# Mutating an antibody Fv against a Caulobacter DUF2147 domain-containing protein

Target sequence: MLRKAAMLTSVLALALTAGVQAPKTHTGVWDNITSIEETGDIVGARVEVFDGPRPYVLARICEGECPPEPLRSPAVIKGDTITFDYRMDSNPPDTLHVVGRFTRKGLVLRTYPDAEEQLLRPAKPDA

Starting Fv, numbered sequentially along its heavy (H:) and light (L:) chains, with unprefixed residues belonging to the target: VH: EVQLVESGPALVKPTQTLTLTCSFSGFSTSSPLVRVSWIRQPPGKALEWLALIGLSDESGYITYSSSLKTRLTISKDTSKSQVVLTMTNMDPVDTATYYCARAILRPGQGSIGFDLWGRGTLVTVSS VL: QPVLTQPPSASGTPGQRVTISCSGSSSNIGVYYVSWYQQVPGTAPKLLIYGRNRRASGVPDRFSGSKSATSASLAISGLQSEDEADYYCAAYDSSTGDPQVFGGGTKLTVL

Computed backbone of the complex, before any changes:
Amino acid sequence: MLRKAAMLTSVLALALTAGVQAPKTHTGVWDNITSIEETGDIVGARVEVFDGPRPYVLARICEGECPPEPLRSPAVIKGDTITFDYRMDSNPPDTLHVVGRFTRKGLVLRTYPDAEEQLLRPAKPDA
Amino acid sequence: EVQLVESGPALVKPTQTLTLTCSFSGFSTSSPLVRVSWIRQPPGKALEWLALIGLSDESGYITYSSSLKTRLTISKDTSKSQVVLTMTNMDPVDTATYYCARAILRPGQGSIGFDLWGRGTLVTVSS
Amino acid sequence: QPVLTQPPSASGTPGQRVTISCSGSSSNIGVYYVSWYQQVPGTAPKLLIYGRNRRASGVPDRFSGSKSATSASLAISGLQSEDEADYYCAAYDSSTGDPQVFGGGTKLTVL
């Protein structure tokens, strides 16, 4: 009992005195989905991020139409960077490598092999 | 009606600065996926991309042709639904039809597609 | 070397299938998707194919794109007289950072 309590106290004290702070959480929703007026095409992405011990996303990527349901994917969050894979429901199947940066203006995504970055704005979760 | 219309001088003397205006209508400027581009085409020759600008307020996206970037400036006034291109130090080899086009960034599609074009304006550079 | 190389001309007769090639490198077509544009003489270009070889809205399904290694192809099946036009490929090029570099264009003649 005393050894366990002393070890726990020592670890906690060292963490506090080392300046360890709780990690910034990136849980939230970001979205730039829009429709093209003259064609009705729906384009863009919506990403809901669940930060924590095992981060994951619920994501939709719309390339003219949207998947009916979001795709759940494991994510890696390091600092202000998030990465995940997105499996297209297409024929043949395709997997996009997605890299995002959390910024003051929103989540900046790149979906490889796309060369371009895109801004997703903060959004509210679905009702 | 969704459209883009180029305007500017039909004739420019060598060394002068060209100013072209793209007036657009019928589509929203609020999406970060919507961009406007300038492309030119010398008579009987290939298309050449010049510049790209994002239309949304928080978009700071501006990209110039790597070979012409020291001569180009692109700007926008979304309250007037306009994009403006200036090109300095015009030379007879810059004689071309100049187009403005809408670019939609489509995640997972790898490239920007210019899905809506103006009819173009011919600019002749001659002494 | 031009960044994207197309044959300067191609021809076919009505009803035939024709292909137009676009050759690039590992800095463009080898990694990034290819767009195709049709330009009828005297008019602005029109987007045909983009991304993972998707047709733009309103483009007939007899137009199709494909890509292999560092080359891309536009195929036109059931060739029609109104297909007589100039055709351009385009792609992102990482060596310059330009989001669109165009090929030199191919003039398609329908005989």

All structures and binding outcomes here are computed predictions rather than measurements.

## Trial 1: H:L33F + H:V36I + H:L105K

In CDR-H1, H:Leu33 touches Asn32, Val43 and Gln118, while H:Val36 has no steady target contact. In CDR-H3, H:Leu105 rests against Glu116 and Gln118.

Q: Is the Fv predicted to bind better with these mutations?

A: Yes, better, and this variant becomes the reference. H:Phe33 covers Asn32, Thr34, Val43 and Gly44, H:Lys105 forms salt bridges with Asp114 and Glu116, and H:Ile36 stays off the target. Lysine plausibly suits this acidic patch better than leucine, though no mutation can be credited alone.

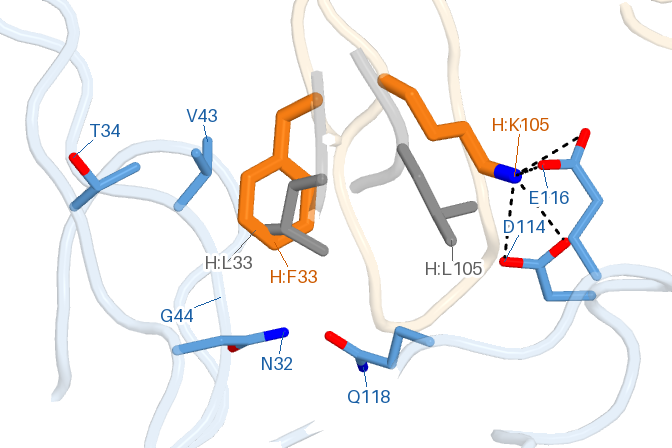
H:L33F and H:L105K near Thr34, Val43, Asp114 and Glu116, with old side chains gray, new ones orange and target residues blue. Dashes in these pictures mark polar contacts in a single prediction; a bond that most other predictions lack is treated as absent in the text.

## Trial 2: L:S57Y

In the reference, L:Ser57 of CDR-L2 makes no lasting contact with the target.

Q: Is L:S57Y predicted to compromise recognition?

A: No, recognition improves, and the mutation joins the reference. The ring reaches Thr39, probably covering surface that serine is too short to hold. Nearby, H:Arg102 gives up its Glu38 salt bridge for a hydrogen bond to the Glu37 backbone, and H:Phe27 and H:Ser28 also engage Glu37.

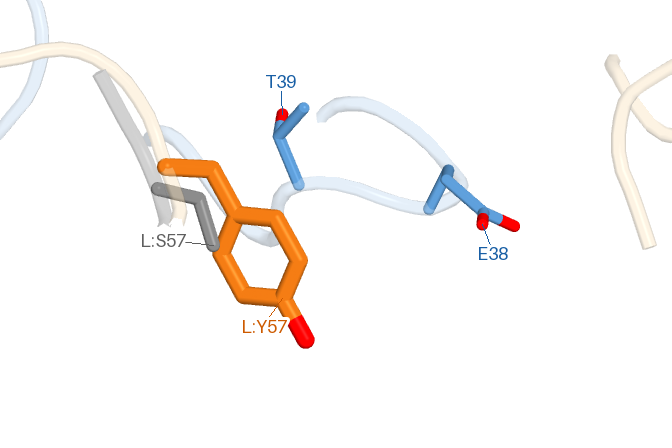
L:S57Y beside Glu38 and Thr39.

## Trial 3: H:Q109L

H:Gln109, at the tip of CDR-H3, leans on Pro113.

Q: Should I expect H:Q109L to boost binding?

A: No, expect a decline. Leucine finds no steady partner, and H:Phe27 and H:Arg102 let go of Glu37. With Glu63 and Asp94 nearby, an amide may fit better than a side chain that cannot hydrogen-bond.

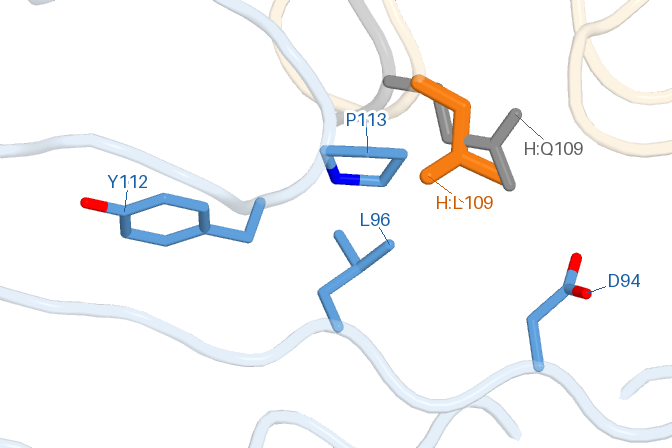
H:Q109L with Asp94, Leu96, Tyr112 and Pro113.

## Trial 4: H:Y61R + H:P107V + H:G108N

H:Tyr61 of CDR-H2 touches Glu116 and hydrogen-bonds to the Glu117 backbone. In CDR-H3, H:Pro107 sits against Gly44 and Ile61, and H:Gly108 grazes Ile61, Glu63, Leu96, Thr111 and Asp114.

Q: Which tag fits this variant's predicted binding: better, worse or tie?

A: Worse, by a wide margin. H:Arg61 keeps Glu116 but loses the hydrogen bond, H:Val107 retains only Ile61, and H:Asn108 just brushes Glu63 and Asp114. Proline and glycine may shape a turn that fits here, although the arginine could share the blame.

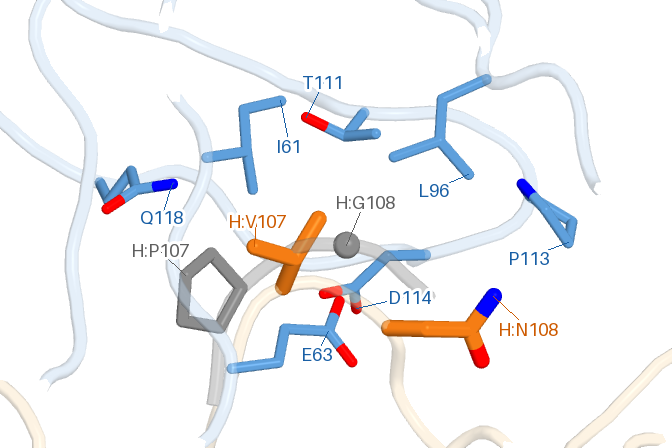
H:P107V and H:G108N among Ile61, Glu63, Thr111 and Asp114.

## Trial 5: H:F27L + H:R35K + L:V31G

In CDR-H1, H:Phe27 lies against Glu37 and H:Arg35 forms a salt bridge with Glu116. L:Val31 of CDR-L1 touches Pro113.

Q: Does the modelled Fv bind better with these mutations?

A: No, worse. H:Lys35 preserves the salt bridge, but H:Leu27 and L:Gly31 lose touch with the target, and the hydrogen bonds to Glu37 disappear. The smaller side chains at H:27 and L:31 are the likelier cause.

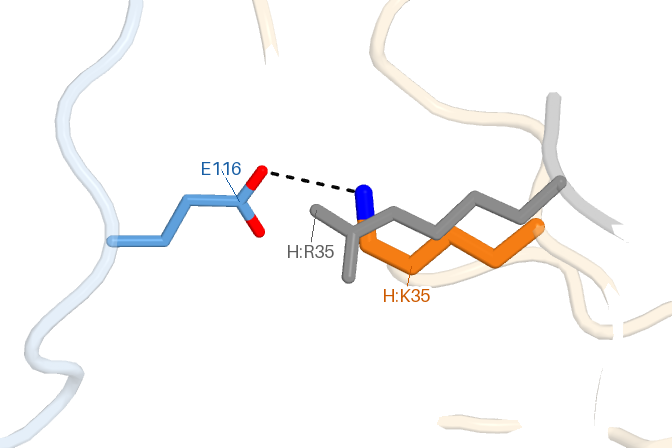
H:R35K next to Glu116.

## Trial 6: H:E58Q + L:Y33R

H:Glu58 of CDR-H2 pairs with Arg121, and L:Tyr33 of CDR-L1 hydrogen-bonds to Glu63.

Q: Are these mutations predicted to compromise recognition?

A: No, recognition is essentially unaffected, so the reference stays. Neutral H:Gln58 only skims Arg121, while L:Arg33 gains salt bridges with Glu63 and Asp94. The gain and loss may cancel, or neither may matter much.

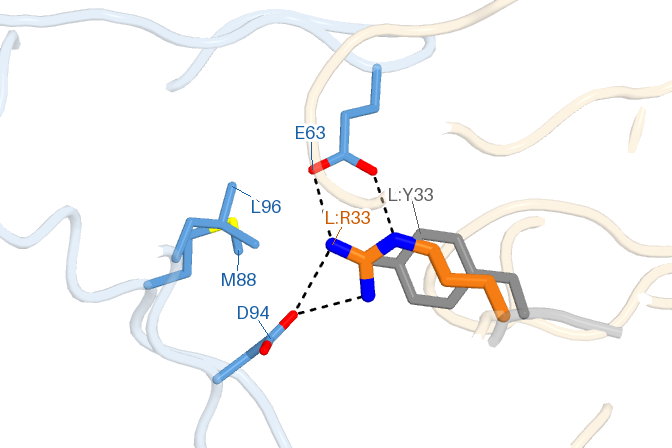
L:Y33R with Glu63, Met88, Asp94 and Leu96.

## Trial 7: L:Y57F

L:Tyr57 rests on Thr39, and this mutation removes only its hydroxyl.

Q: Should I expect L:Y57F to boost binding?

A: No, expect little change, and the reference keeps tyrosine. Phenylalanine meets Thr39 too, suggesting that the ring supplies the advantage over serine.

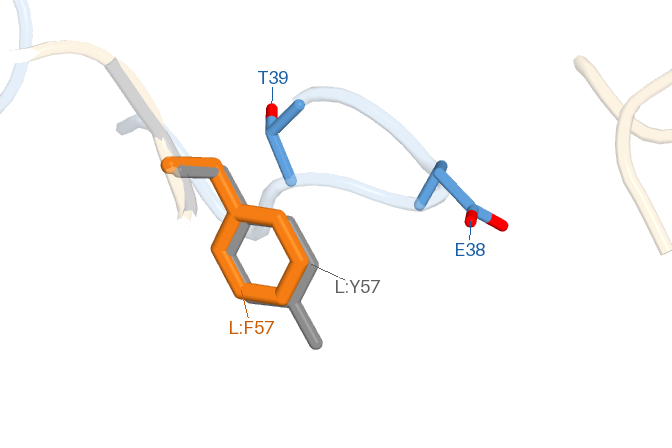
L:Y57F beside Glu38 and Thr39.

## Trial 8: H:I104L

H:Ile104 of CDR-H3 makes a hydrophobic contact with Ile36.

Q: Is the predicted binding of H:I104L better, worse or a tie?

A: Much worse. Leucine still touches Ile36, but H:Phe27, H:Ser28 and H:Arg102 all release Glu37, with the arginine returning to Glu38. Isoleucine branches closer to the backbone, and that shape may position the surrounding loops in a way leucine cannot.

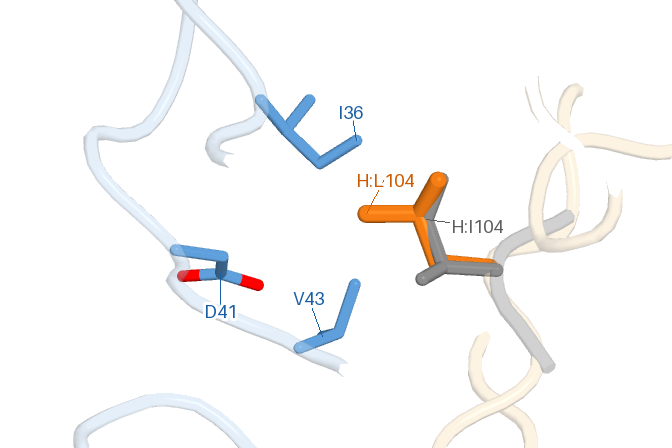
H:I104L near Ile36, Asp41 and Val43.

## Trial 9: H:F33L + H:R106V

H:Phe33 spans Asn32, Thr34, Val43 and Gly44. H:Arg106 of CDR-H3 forms a salt bridge with Asp41 and lies along Glu63.

Q: Is the Fv predicted to bind better with this pair?

A: No, about the same, and neither mutation is kept. H:Leu33 holds only Val43, and H:Val106 only Glu63. New contacts from H:Ser31 to Thr34 and H:Ile104 to Val43 may compensate. Neither the H:33 ring nor the Asp41 salt bridge appears essential.

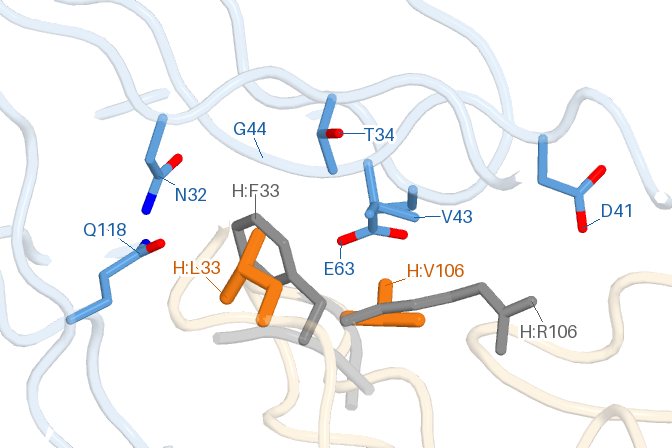
H:F33L and H:R106V with Thr34, Asp41, Val43 and Glu63.

## Trial 10: H:F33L + H:R106F + L:Y57S

In the reference, H:Phe33 covers the patch around Val43, H:Arg106 engages Asp41 and Glu63, and L:Tyr57 touches Thr39.

Q: Do these mutations compromise modelled recognition?

A: Yes, severely. H:Leu33 and H:Phe106 each contact only Val43, L:Ser57 leaves Thr39, and L:Arg52 loses its salt bridge with Glu63. Since H:F33L is tolerated alongside H:Val106, suspicion falls on undoing the gain at L:57 and on the bulky ring at H:106.

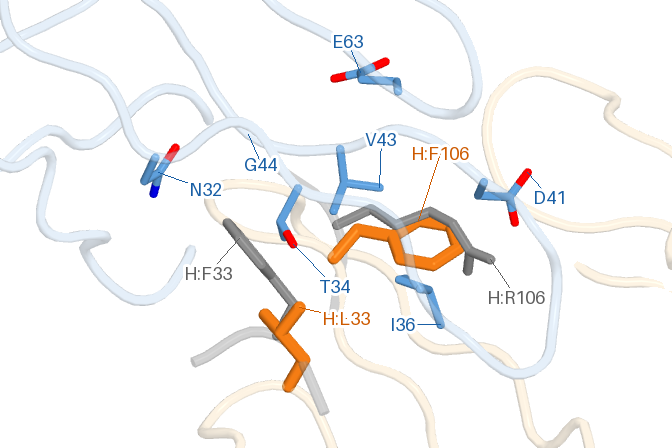
H:F33L and H:R106F with Ile36, Asp41, Val43 and Glu63.

## Trial 11: L:Y33P + L:R52P

L:Tyr33 hydrogen-bonds to Glu63. L:Arg52 of CDR-L2 forms salt bridges with Glu63 and Asp94 and touches Met88.

Q: Should I expect these prolines to boost binding?

A: Yes, a boost is likely, and both enter the reference. L:Pro33 has no steady contact, and L:Pro52 only grazes Ser90 and Asn91. H:Gln109, however, leaves Pro113 and now hydrogen-bonds to Glu63 and Asp94 while touching Met88. Removing the long side chains may make room for CDR-H3, though the prolines' separate roles are unknown.

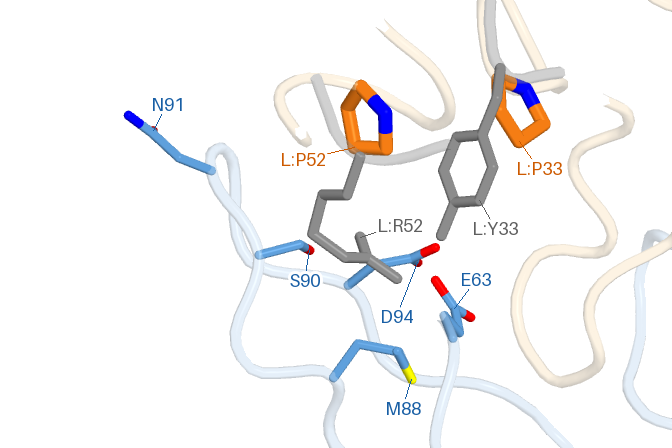
L:Y33P and L:R52P near Glu63, Met88, Ser90, Asn91 and Asp94.

## Trial 12: H:L116E

H:Leu116, at the base of CDR-H3, sits against Glu38.

Q: Which tag does the prediction give H:L116E: better, worse or tie?

A: Worse, and substantially so. The new glutamate makes no steady contact, perhaps because Glu38 repels it. As with H:I104L, H:Arg102 switches to Glu38 and the Glu37 contacts of H:Phe27 and H:Ser28 vanish. New light-chain bonds to Asp41 do not make up for it.

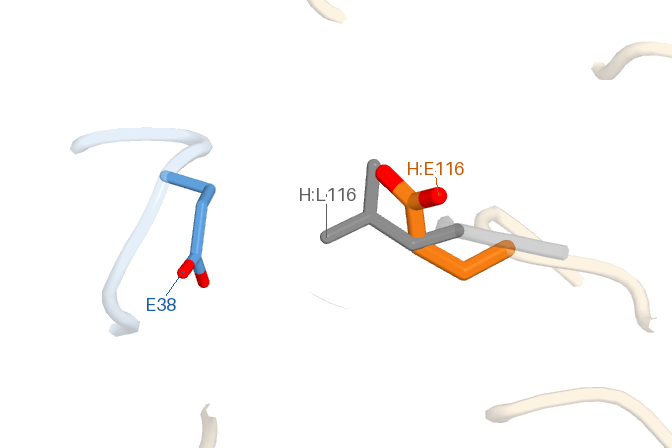
H:L116E beside Glu38.

## Trial 13: H:R35F + H:K105D + L:N53R

H:Arg35 pairs with Glu116, and H:Lys105 with both Asp114 and Glu116. L:Asn53 of CDR-L2 touches Asn91.

Q: Is binding predicted to be better with these mutations?

A: No, far worse, and the Fv adopts a different pose. H:Phe35 meets Leu2, H:Asp105 contacts Met1 and Leu2, and L:Arg53 pairs with Glu63 and Asp94. Replacing the positive charges facing Asp114 and Glu116, one with a negative charge, probably removes an anchor.

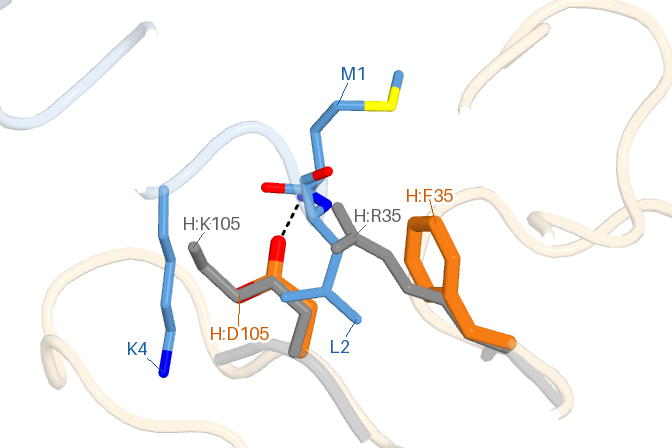
H:R35F and H:K105D near Met1, Leu2 and Lys4, with the old binder overlaid on the variant's pose.

## Trial 14: H:Y61E + H:G110F + L:Y50F

H:Tyr61 rests on Glu116, and H:Gly110 of CDR-H3 brushes Asp114. The framework residue L:Tyr50 lightly touches Asp41, Glu63 and Gly64.

Q: Is this combination expected to compromise recognition?

A: Yes, heavily. H:Glu61 puts a negative charge beside Glu116, H:Phe110 presses on Asp114 and Ala115, and L:Phe50 meets Gly64. H:Gln109 also loses Glu63. Charge repulsion and a crowded loop tip are both plausible causes.

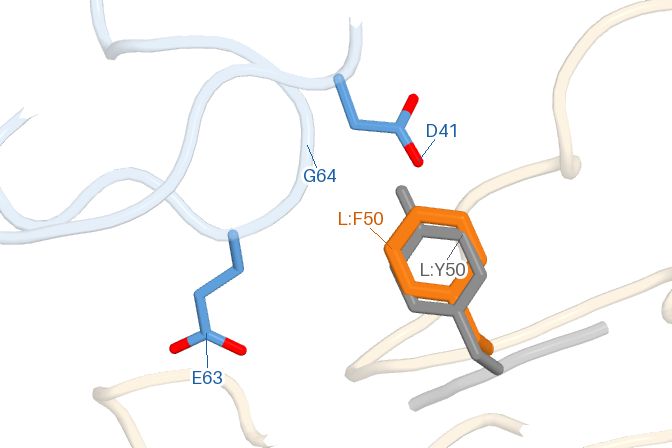
L:Y50F with Asp41, Glu63 and Gly64.

## Trial 15: H:I104F + H:Q109R

H:Ile104 touches Ile36. H:Gln109 contacts Glu63 and Met88, with hydrogen bonds from its backbone to Glu63 and from its side chain to Asp94.

Q: Should I expect this pair to boost binding?

A: No, expect a steep decline. H:Phe104 spreads over Ile36, Glu38 and Thr39, and H:Arg109 forms a salt bridge with Asp94 and reaches Thr95 and Leu96. Yet the pose shifts, and H:Phe27 and H:Ser28 lose Glu37. The result of H:I104L makes H:104 a suspect, but the arginine may contribute.

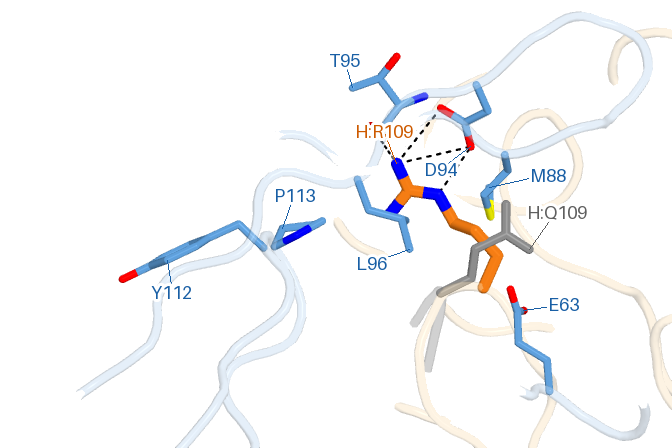
H:Q109R among Glu63, Met88, Asp94, Thr95 and Leu96.

## The final design

The best design comes from trial 11 and carries H:L33F + H:V36I + H:L105K + L:Y33P + L:R52P + L:S57Y. It is predicted to bind far better than the starting Fv, with a confidently modelled interface.

Final sequence: VH: EVQLVESGPALVKPTQTLTLTCSFSGFSTSSPFVRISWIRQPPGKALEWLALIGLSDESGYITYSSSLKTRLTISKDTSKSQVVLTMTNMDPVDTATYYCARAIKRPGQGSIGFDLWGRGTLVTVSS VL: QPVLTQPPSASGTPGQRVTISCSGSSSNIGVYPVSWYQQVPGTAPKLLIYGPNRRAYGVPDRFSGSKSATSASLAISGLQSEDEADYYCAAYDSSTGDPQVFGGGTKLTVL

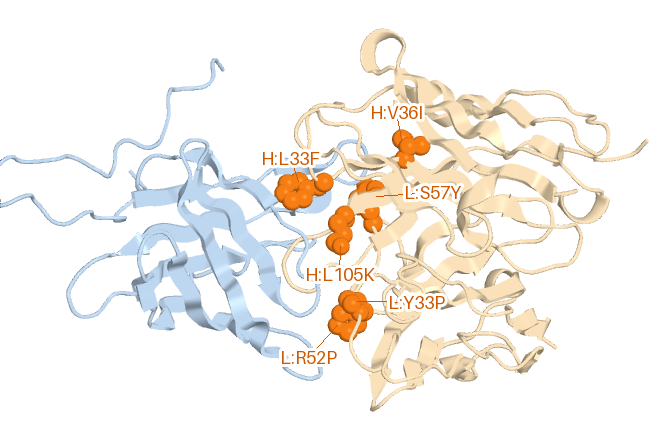
The final complex, with the target pale blue, the binder pale orange and side chains that differ from the start as orange spheres.

## What this target wants

The predictions favor an interface centered on CDR-H3, with positive side chains at H:35 and H:105 facing Asp114 and Glu116. They favor isoleucine at H:104 against Ile36, and the Pro-Gly-Gln stretch at H:107–109 running from Ile61 and Thr111 to Glu63 and Asp94. The proline pair at L:33 and L:52 appears to leave room for that glutamine.

Along the loop from Glu37 to Thr39, the models favor nonpolar cover: phenylalanine at H:27, leucine at H:116 and an aromatic ring at L:57. Losing the Glu37 contacts repeatedly accompanies weaker predicted binding. H:33 and H:106 look more forgiving, accepting leucine and valine together.

The predictions argue against negative charges facing Glu38, Asp114 or Glu116, and against reshaping H:104. Variants that enlarge the CDR-H3 glycines or replace H:Tyr61 with a charged residue also fare poorly, though always alongside other mutations. Even on this acidic surface, an extra salt bridge is no guarantee of better predicted binding.